# Tuning a nanobody against a Burkholderiaceae TUDOR domain protein

How do you grip a surface built from exposed strands, small hydrophobic side chains and flexible basic residues? A binder has to satisfy backbone hydrogen bonds, cover nonpolar patches and accommodate charge, all at once. Here the target was the hypervirulence associated protein TUDOR domain-containing protein from Burkholderiaceae, and the binder was a nanobody. Nothing was measured: the structures were predicted, and every effect on binding was computed from them.

Target sequence: MNQRLKPHDPVAWQTPQGETHGQVTRVIKHATTVRGRHVAASPEAPSYEVQSAKSGKHAVHRASALHKRSGR

Starting nanobody: QVQLVESGGGVVQAGGSLRLSCAASGSTSSIYAMAWYRQAPGNVRRLVAAIIVKSGSTNYEDSVRGRFTISRDNAENTVSLQMNSLKPEDTAIYYCNVQDESHVYEEDDDSWGQGTQVTVSS

Numbering runs sequentially along each chain, with no antibody scheme. In the starting model, the nanobody's CDR3 paired backbone to backbone with target H58, V60 and R62, while its framework lay against target R37 and H38. This design served as the current lead until a variant beat it.

## Y32N and H103T

Bearing Y32N and H103T, the binder was predicted to bind much less strongly. CDR1 residue Y32 had rested on target A40 and R62, and CDR3 residue H103 on target H61 and A65. Both replacements traded a ring for a small polar group, perhaps removing too much surface, but the variant had no reliable pose to inspect.

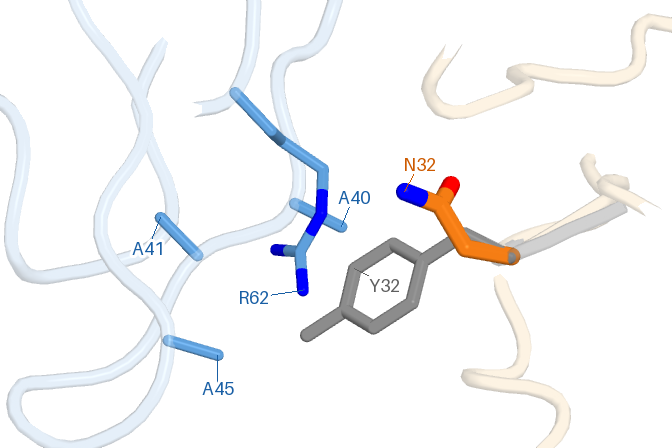
Y32N laid onto the earlier design's pose near target A40 and R62, with the old side chain gray, the new one orange and target residues blue. The close-ups each come from a single predicted structure, whose polar contacts are dashed; the text goes by what most predictions agree on, which may be fewer bonds.

## E101Y and V104Q

For the E101Y and V104Q variant, predicted binding deteriorated sharply. In CDR3, E101 had formed a salt bridge with target R62, and V104 had sat against target V60, H61 and R62. The complex could no longer be modelled with confidence, plausibly because of the lost charge, a polar amide on a nonpolar patch, or both.

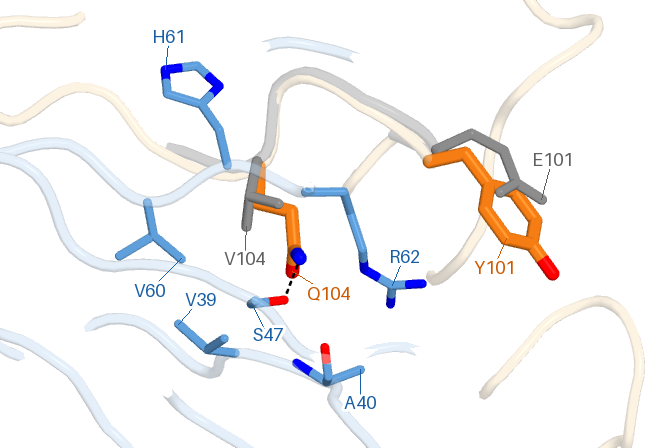
V104Q and E101Y near target V39, V60, H61 and R62.

## Q99E and S102Q

Computed affinity following Q99E and S102Q turned out higher, and this variant became the current lead. E99 in CDR3 kept the glutamine's hydrogen bond to the backbone of target A40. It added a hydrogen bond to target H38, contact with V39 and a salt bridge to R62, which binder E101 gave up. Q102 retained its backbone pairing with target R62 but lost the serine's contacts with S64 and A65. The contacts point toward E99, though neither replacement was tested alone.

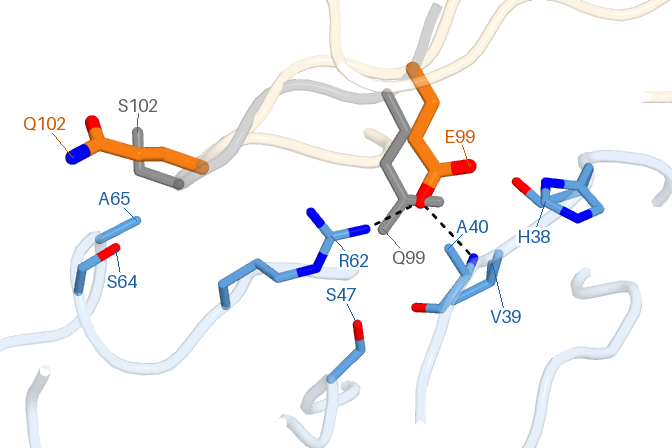
Q99E and S102Q near target H38, V39, A40 and R62.

## Y32L and Y105F

When Y32L and Y105F were introduced, predicted binding improved greatly, and both were carried forward. Y105 in CDR3 had touched target R35, R37, A59 and V60. F105 instead lay among V34, R37, V39 and V60, suggesting that losing the hydroxyl let the ring settle against the valines. L32 kept contact with target R62 but not A40, and binder E101 regained its salt bridge to R62.

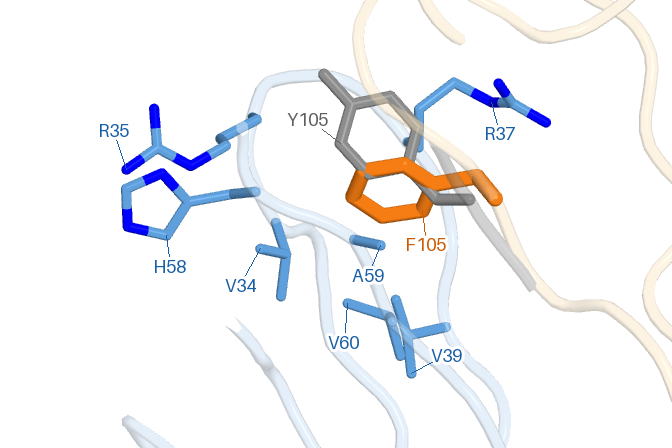
Y105F near target V34, R37, V39 and V60.

## E99H and E101D

Following E99H and E101D, predicted binding was greatly reduced. E99 had hydrogen bonded to target H38 and the A40 backbone, while E101 engaged R62 and S64. No dependable pose emerged. Histidine removed a negative charge and aspartate shortened the reach of another, so either could have disrupted this network.

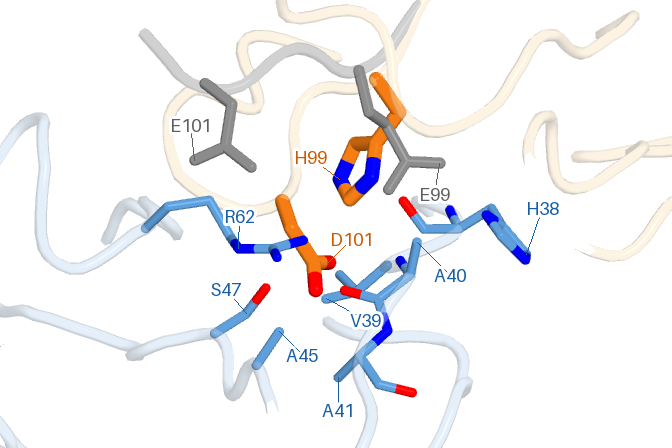
E101D and E99H laid onto the earlier design's pose near target H38, A40 and R62.

## H103R and D108P

H103R and D108P severely weakened modelled binding. Like the CDR3 residues they replaced, R103 touched target H61 and P108 touched target K57. Elsewhere, binder E101 lost its salt bridge to target R62, and framework Y37 its hydrogen bond to target R37. A more positive loop may suit this basic surface poorly, and proline may have restricted its shape.

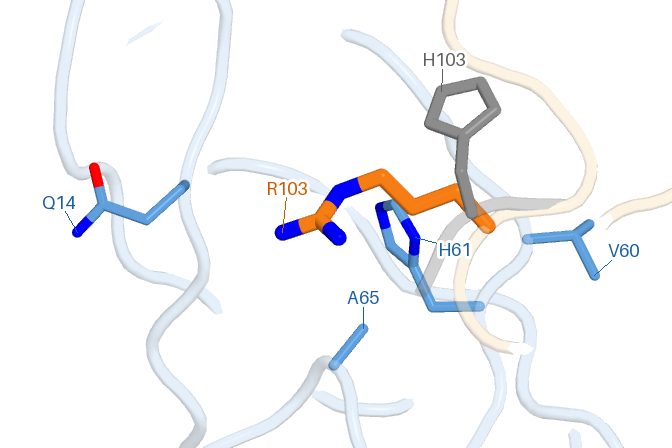
H103R near target V60, H61 and A65.

## N97R and V104P

Bearing N97R and V104P, the binder was expected to bind far less strongly. N97 in CDR3 had only grazed target R37, whereas V104 had contacted target V39, V60 and H61 and paired with the V60 backbone. The model found no convincing pose. Proline lacks a backbone NH for strand pairing, and the new arginine may have been repelled by target R37.

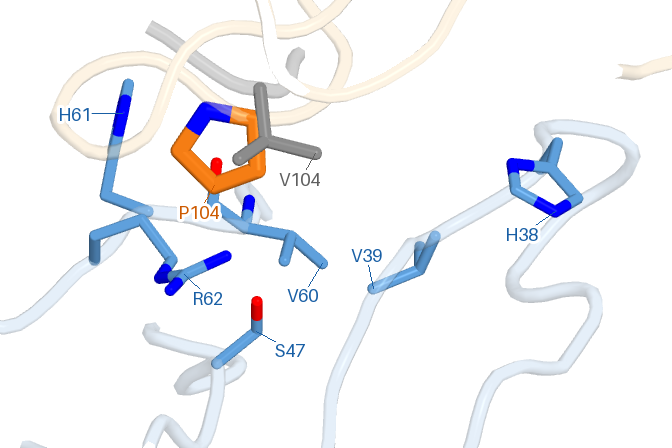
V104P laid onto the earlier design's pose near target V39, V60 and H61.

## F105Y and D109R

For the F105Y and D109R variant, computed binding fell steeply. The restored tyrosine left target V34 and V39 and returned to R35 and A59, consistent with the hydroxyl keeping the ring off that valine patch. R109 in CDR3 still touched target P16, but its reversed charge may also have mattered. Binder L32 and E101 lost their contacts with target R62.

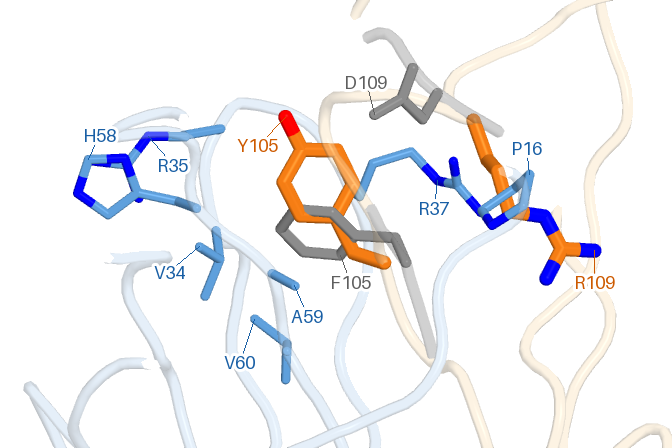
F105Y and D109R near target P16, V34, R35 and V60.

## F105Y and E107Y

Predicted affinity following F105Y and E107Y turned out much lower. This time Y105 only brushed target A59, losing the ring's packing and the backbone pairing with V60. Y107 in CDR3 kept its pairing with target H58 and leaned on V34 and R35, but could not replace the glutamate's salt bridge to R35. Binder E106, between them, lost its hydrogen bonds to target W13 and H61.

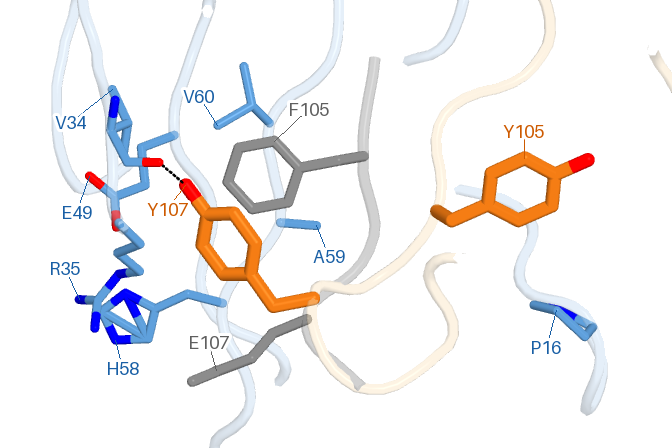
E107Y and F105Y near target V34, R35, H58 and A59.

## I52H and E101W

When I52H and E101W entered the current lead, modelled binding weakened drastically. CDR2 position 52 made only marginal contact with either residue. W101 merely skimmed target R62 and S64, where glutamate had supplied a salt bridge and hydrogen bonds. That loss seems the likelier cause, although binder F105 also slipped off target V39.

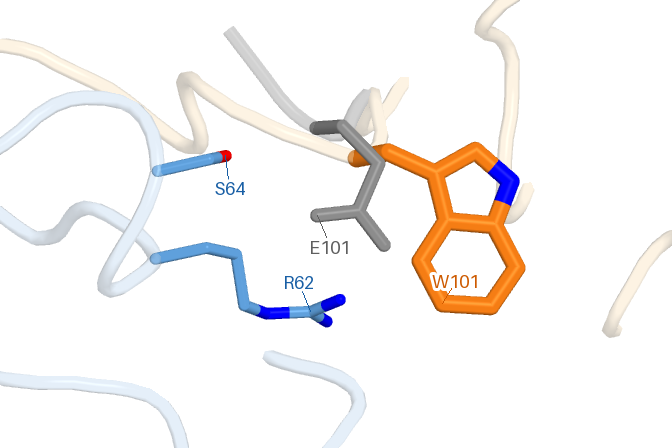
E101W near target R62 and S64.

## E99Y and D108N

Following E99Y and D108N, expected binding dropped heavily. E99 had bridged target H38 and A40, and D108 had lain against target K57. The variant gave no trustworthy pose. It had lost two negative charges facing a basic surface, and tyrosine may have been too bulky for position 99.

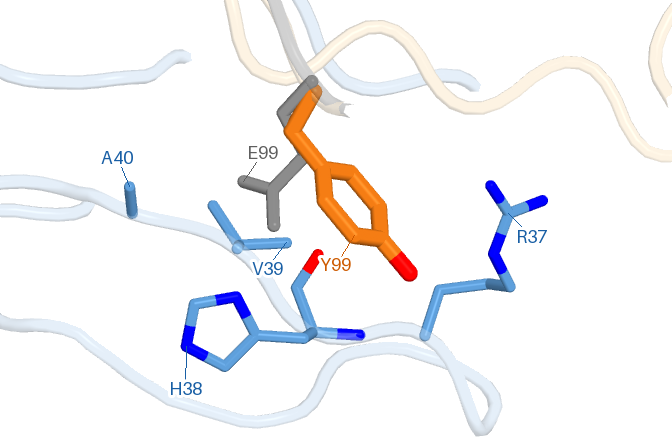
E99Y laid onto the earlier design's pose near target H38, V39 and A40.

## F105N and D108E

F105N and D108E greatly weakened predicted binding. N105 hydrogen bonded to target R35 and the V34 backbone, but gave up the ring's packing against V34 and V39. E108 gained a salt bridge with target K57, while binder E106 lost its hydrogen bond to target W13. The new polar contacts apparently could not make up for the lost nonpolar ones.

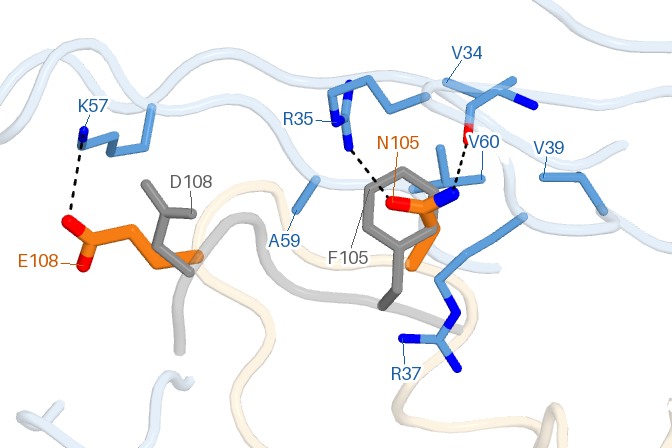
F105N and D108E near target V34, R35, V39 and K57.

## V104I and E106D

Bearing V104I and E106D, the binder was predicted to bind more strongly, and it became the current lead. I104 kept the valine's contacts with target V39, V60 and H61 and reached R62 too, although its backbone pairing with V60 dropped out. The shorter D106 preserved the hydrogen bonds to target W13 and H61 while leaving T15. Binder N97 and D108 gained hydrogen bonds to target R37 and S55, respectively. Together, the replacements may have seated the loop more snugly.

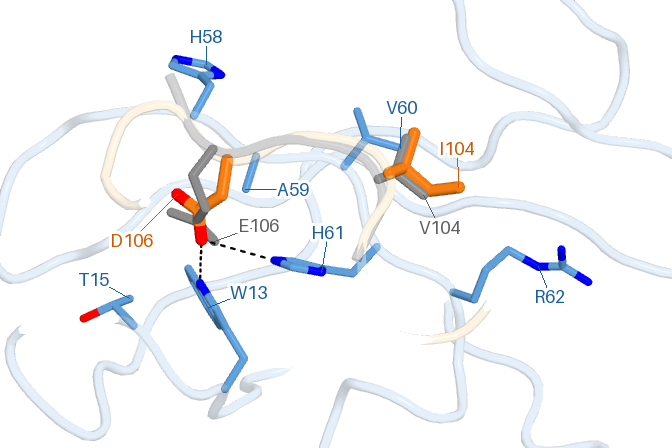
V104I and E106D near target W13, V60, H61 and R62.

## I104G and E107G

For the I104G and E107G variant, modelled binding deteriorated badly. G104 lost all of the isoleucine's packing and made just a backbone hydrogen bond to target H61. G107 still paired with target H58 but lost the salt bridge to R35. Backbone contacts alone seemed insufficient, and two glycines probably loosened the loop.

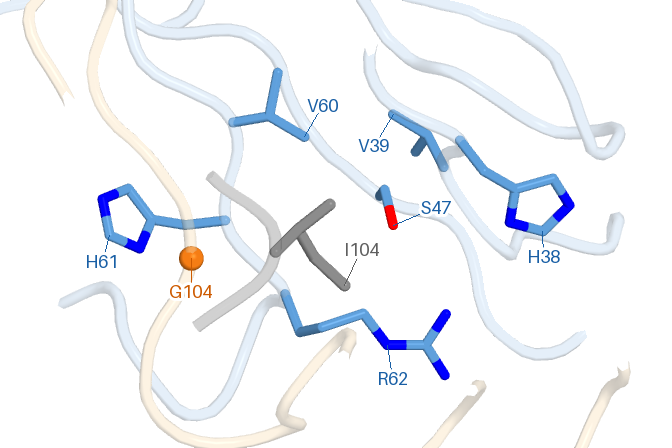
I104G near target V39, V60, H61 and R62.

## L32Q and I52P

Computed affinity following L32Q and I52P turned out lower. Q32 hydrogen bonded to target R62 where leucine had packed against it, and P52 lost the isoleucine's faint contacts with target A31 and H38. Binder E101 lost its salt bridge to R62, so the new hydrogen bond may have come at the expense of a more useful interaction.

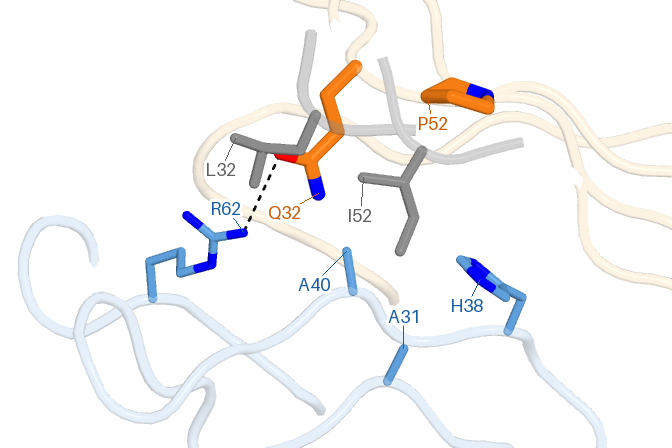
L32Q and I52P near target A31, H38 and R62.

## I104V and E107D

When I104V and E107D were introduced, predicted binding weakened. V104 touched target V60 and H61 but not V39 or R62. D107 kept the salt bridge to target R35 and the bonds to H58, but lost contact with K57. Binder D106 also lost its hydrogen bond to target W13. Shortening both side chains probably left a looser fit.

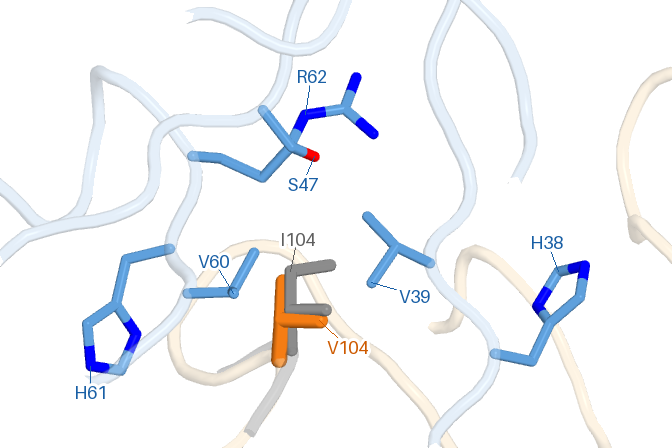
I104V near target V39, V60, H61 and R62.

## E99L and D106I

Following E99L and D106I, predicted binding was far weaker. E99 had hydrogen bonded to target H38 and A40, and D106 to target W13 and H61. No credible pose remained, as might be expected when nonpolar side chains replace two hydrogen-bonding carboxylates.

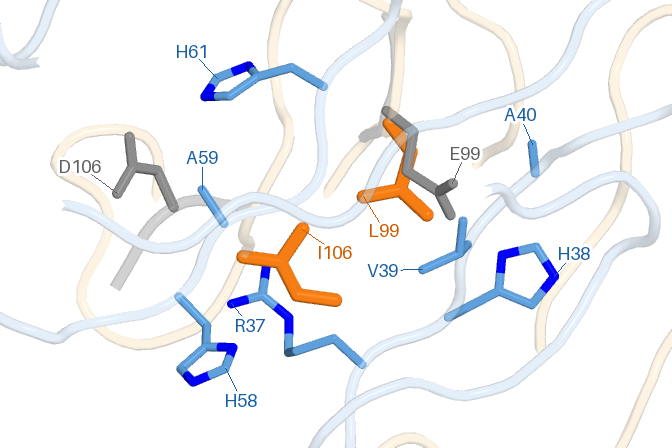
D106I and E99L laid onto the earlier design's pose near target H38, A40 and H61.

## What this target wants from a binder

The best design carried Y32L, Q99E, S102Q, V104I, Y105F and E106D. It had a confidently modelled interface and was predicted to bind far better than the starting nanobody.

Its sequence: QVQLVESGGGVVQAGGSLRLSCAASGSTSSILAMAWYRQAPGNVRRLVAAIIVKSGSTNYEDSVRGRFTISRDNAENTVSLQMNSLKPEDTAIYYCNVEDEQHIFDEDDDSWGQGTQVTVSS

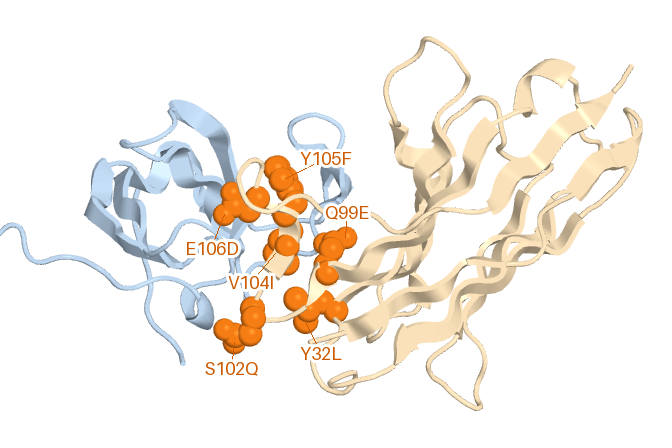
The whole final complex, with the target pale blue, the binder pale orange and side chains that differ from the start as orange spheres.

Replacements always came in pairs, so preferences at single positions are inferences. The predictions favor a CDR3 that pairs with the target backbone at H58 and V60 and has a nonpolar center. Isoleucine at binder position 104 and phenylalanine at 105 together covered target V34, V39 and V60.

Around that center, they favor carboxylates: binder E99 for target H38 and the A40 backbone, E101 for R62 and S64, D106 for W13 and H61, and E107 for R35. Binder L32 added packing on target R62, while framework residues Y37, L47 and W112 supported target R37 and H38.

The predictions argue against a hydroxyl or small polar side chain at binder position 105, glycine, proline or glutamine at 104, rings or nonpolar groups in place of those carboxylates, and added arginines in CDR3. An extra hydrogen bond or salt bridge was no guarantee of better predicted binding when existing contacts were lost with it.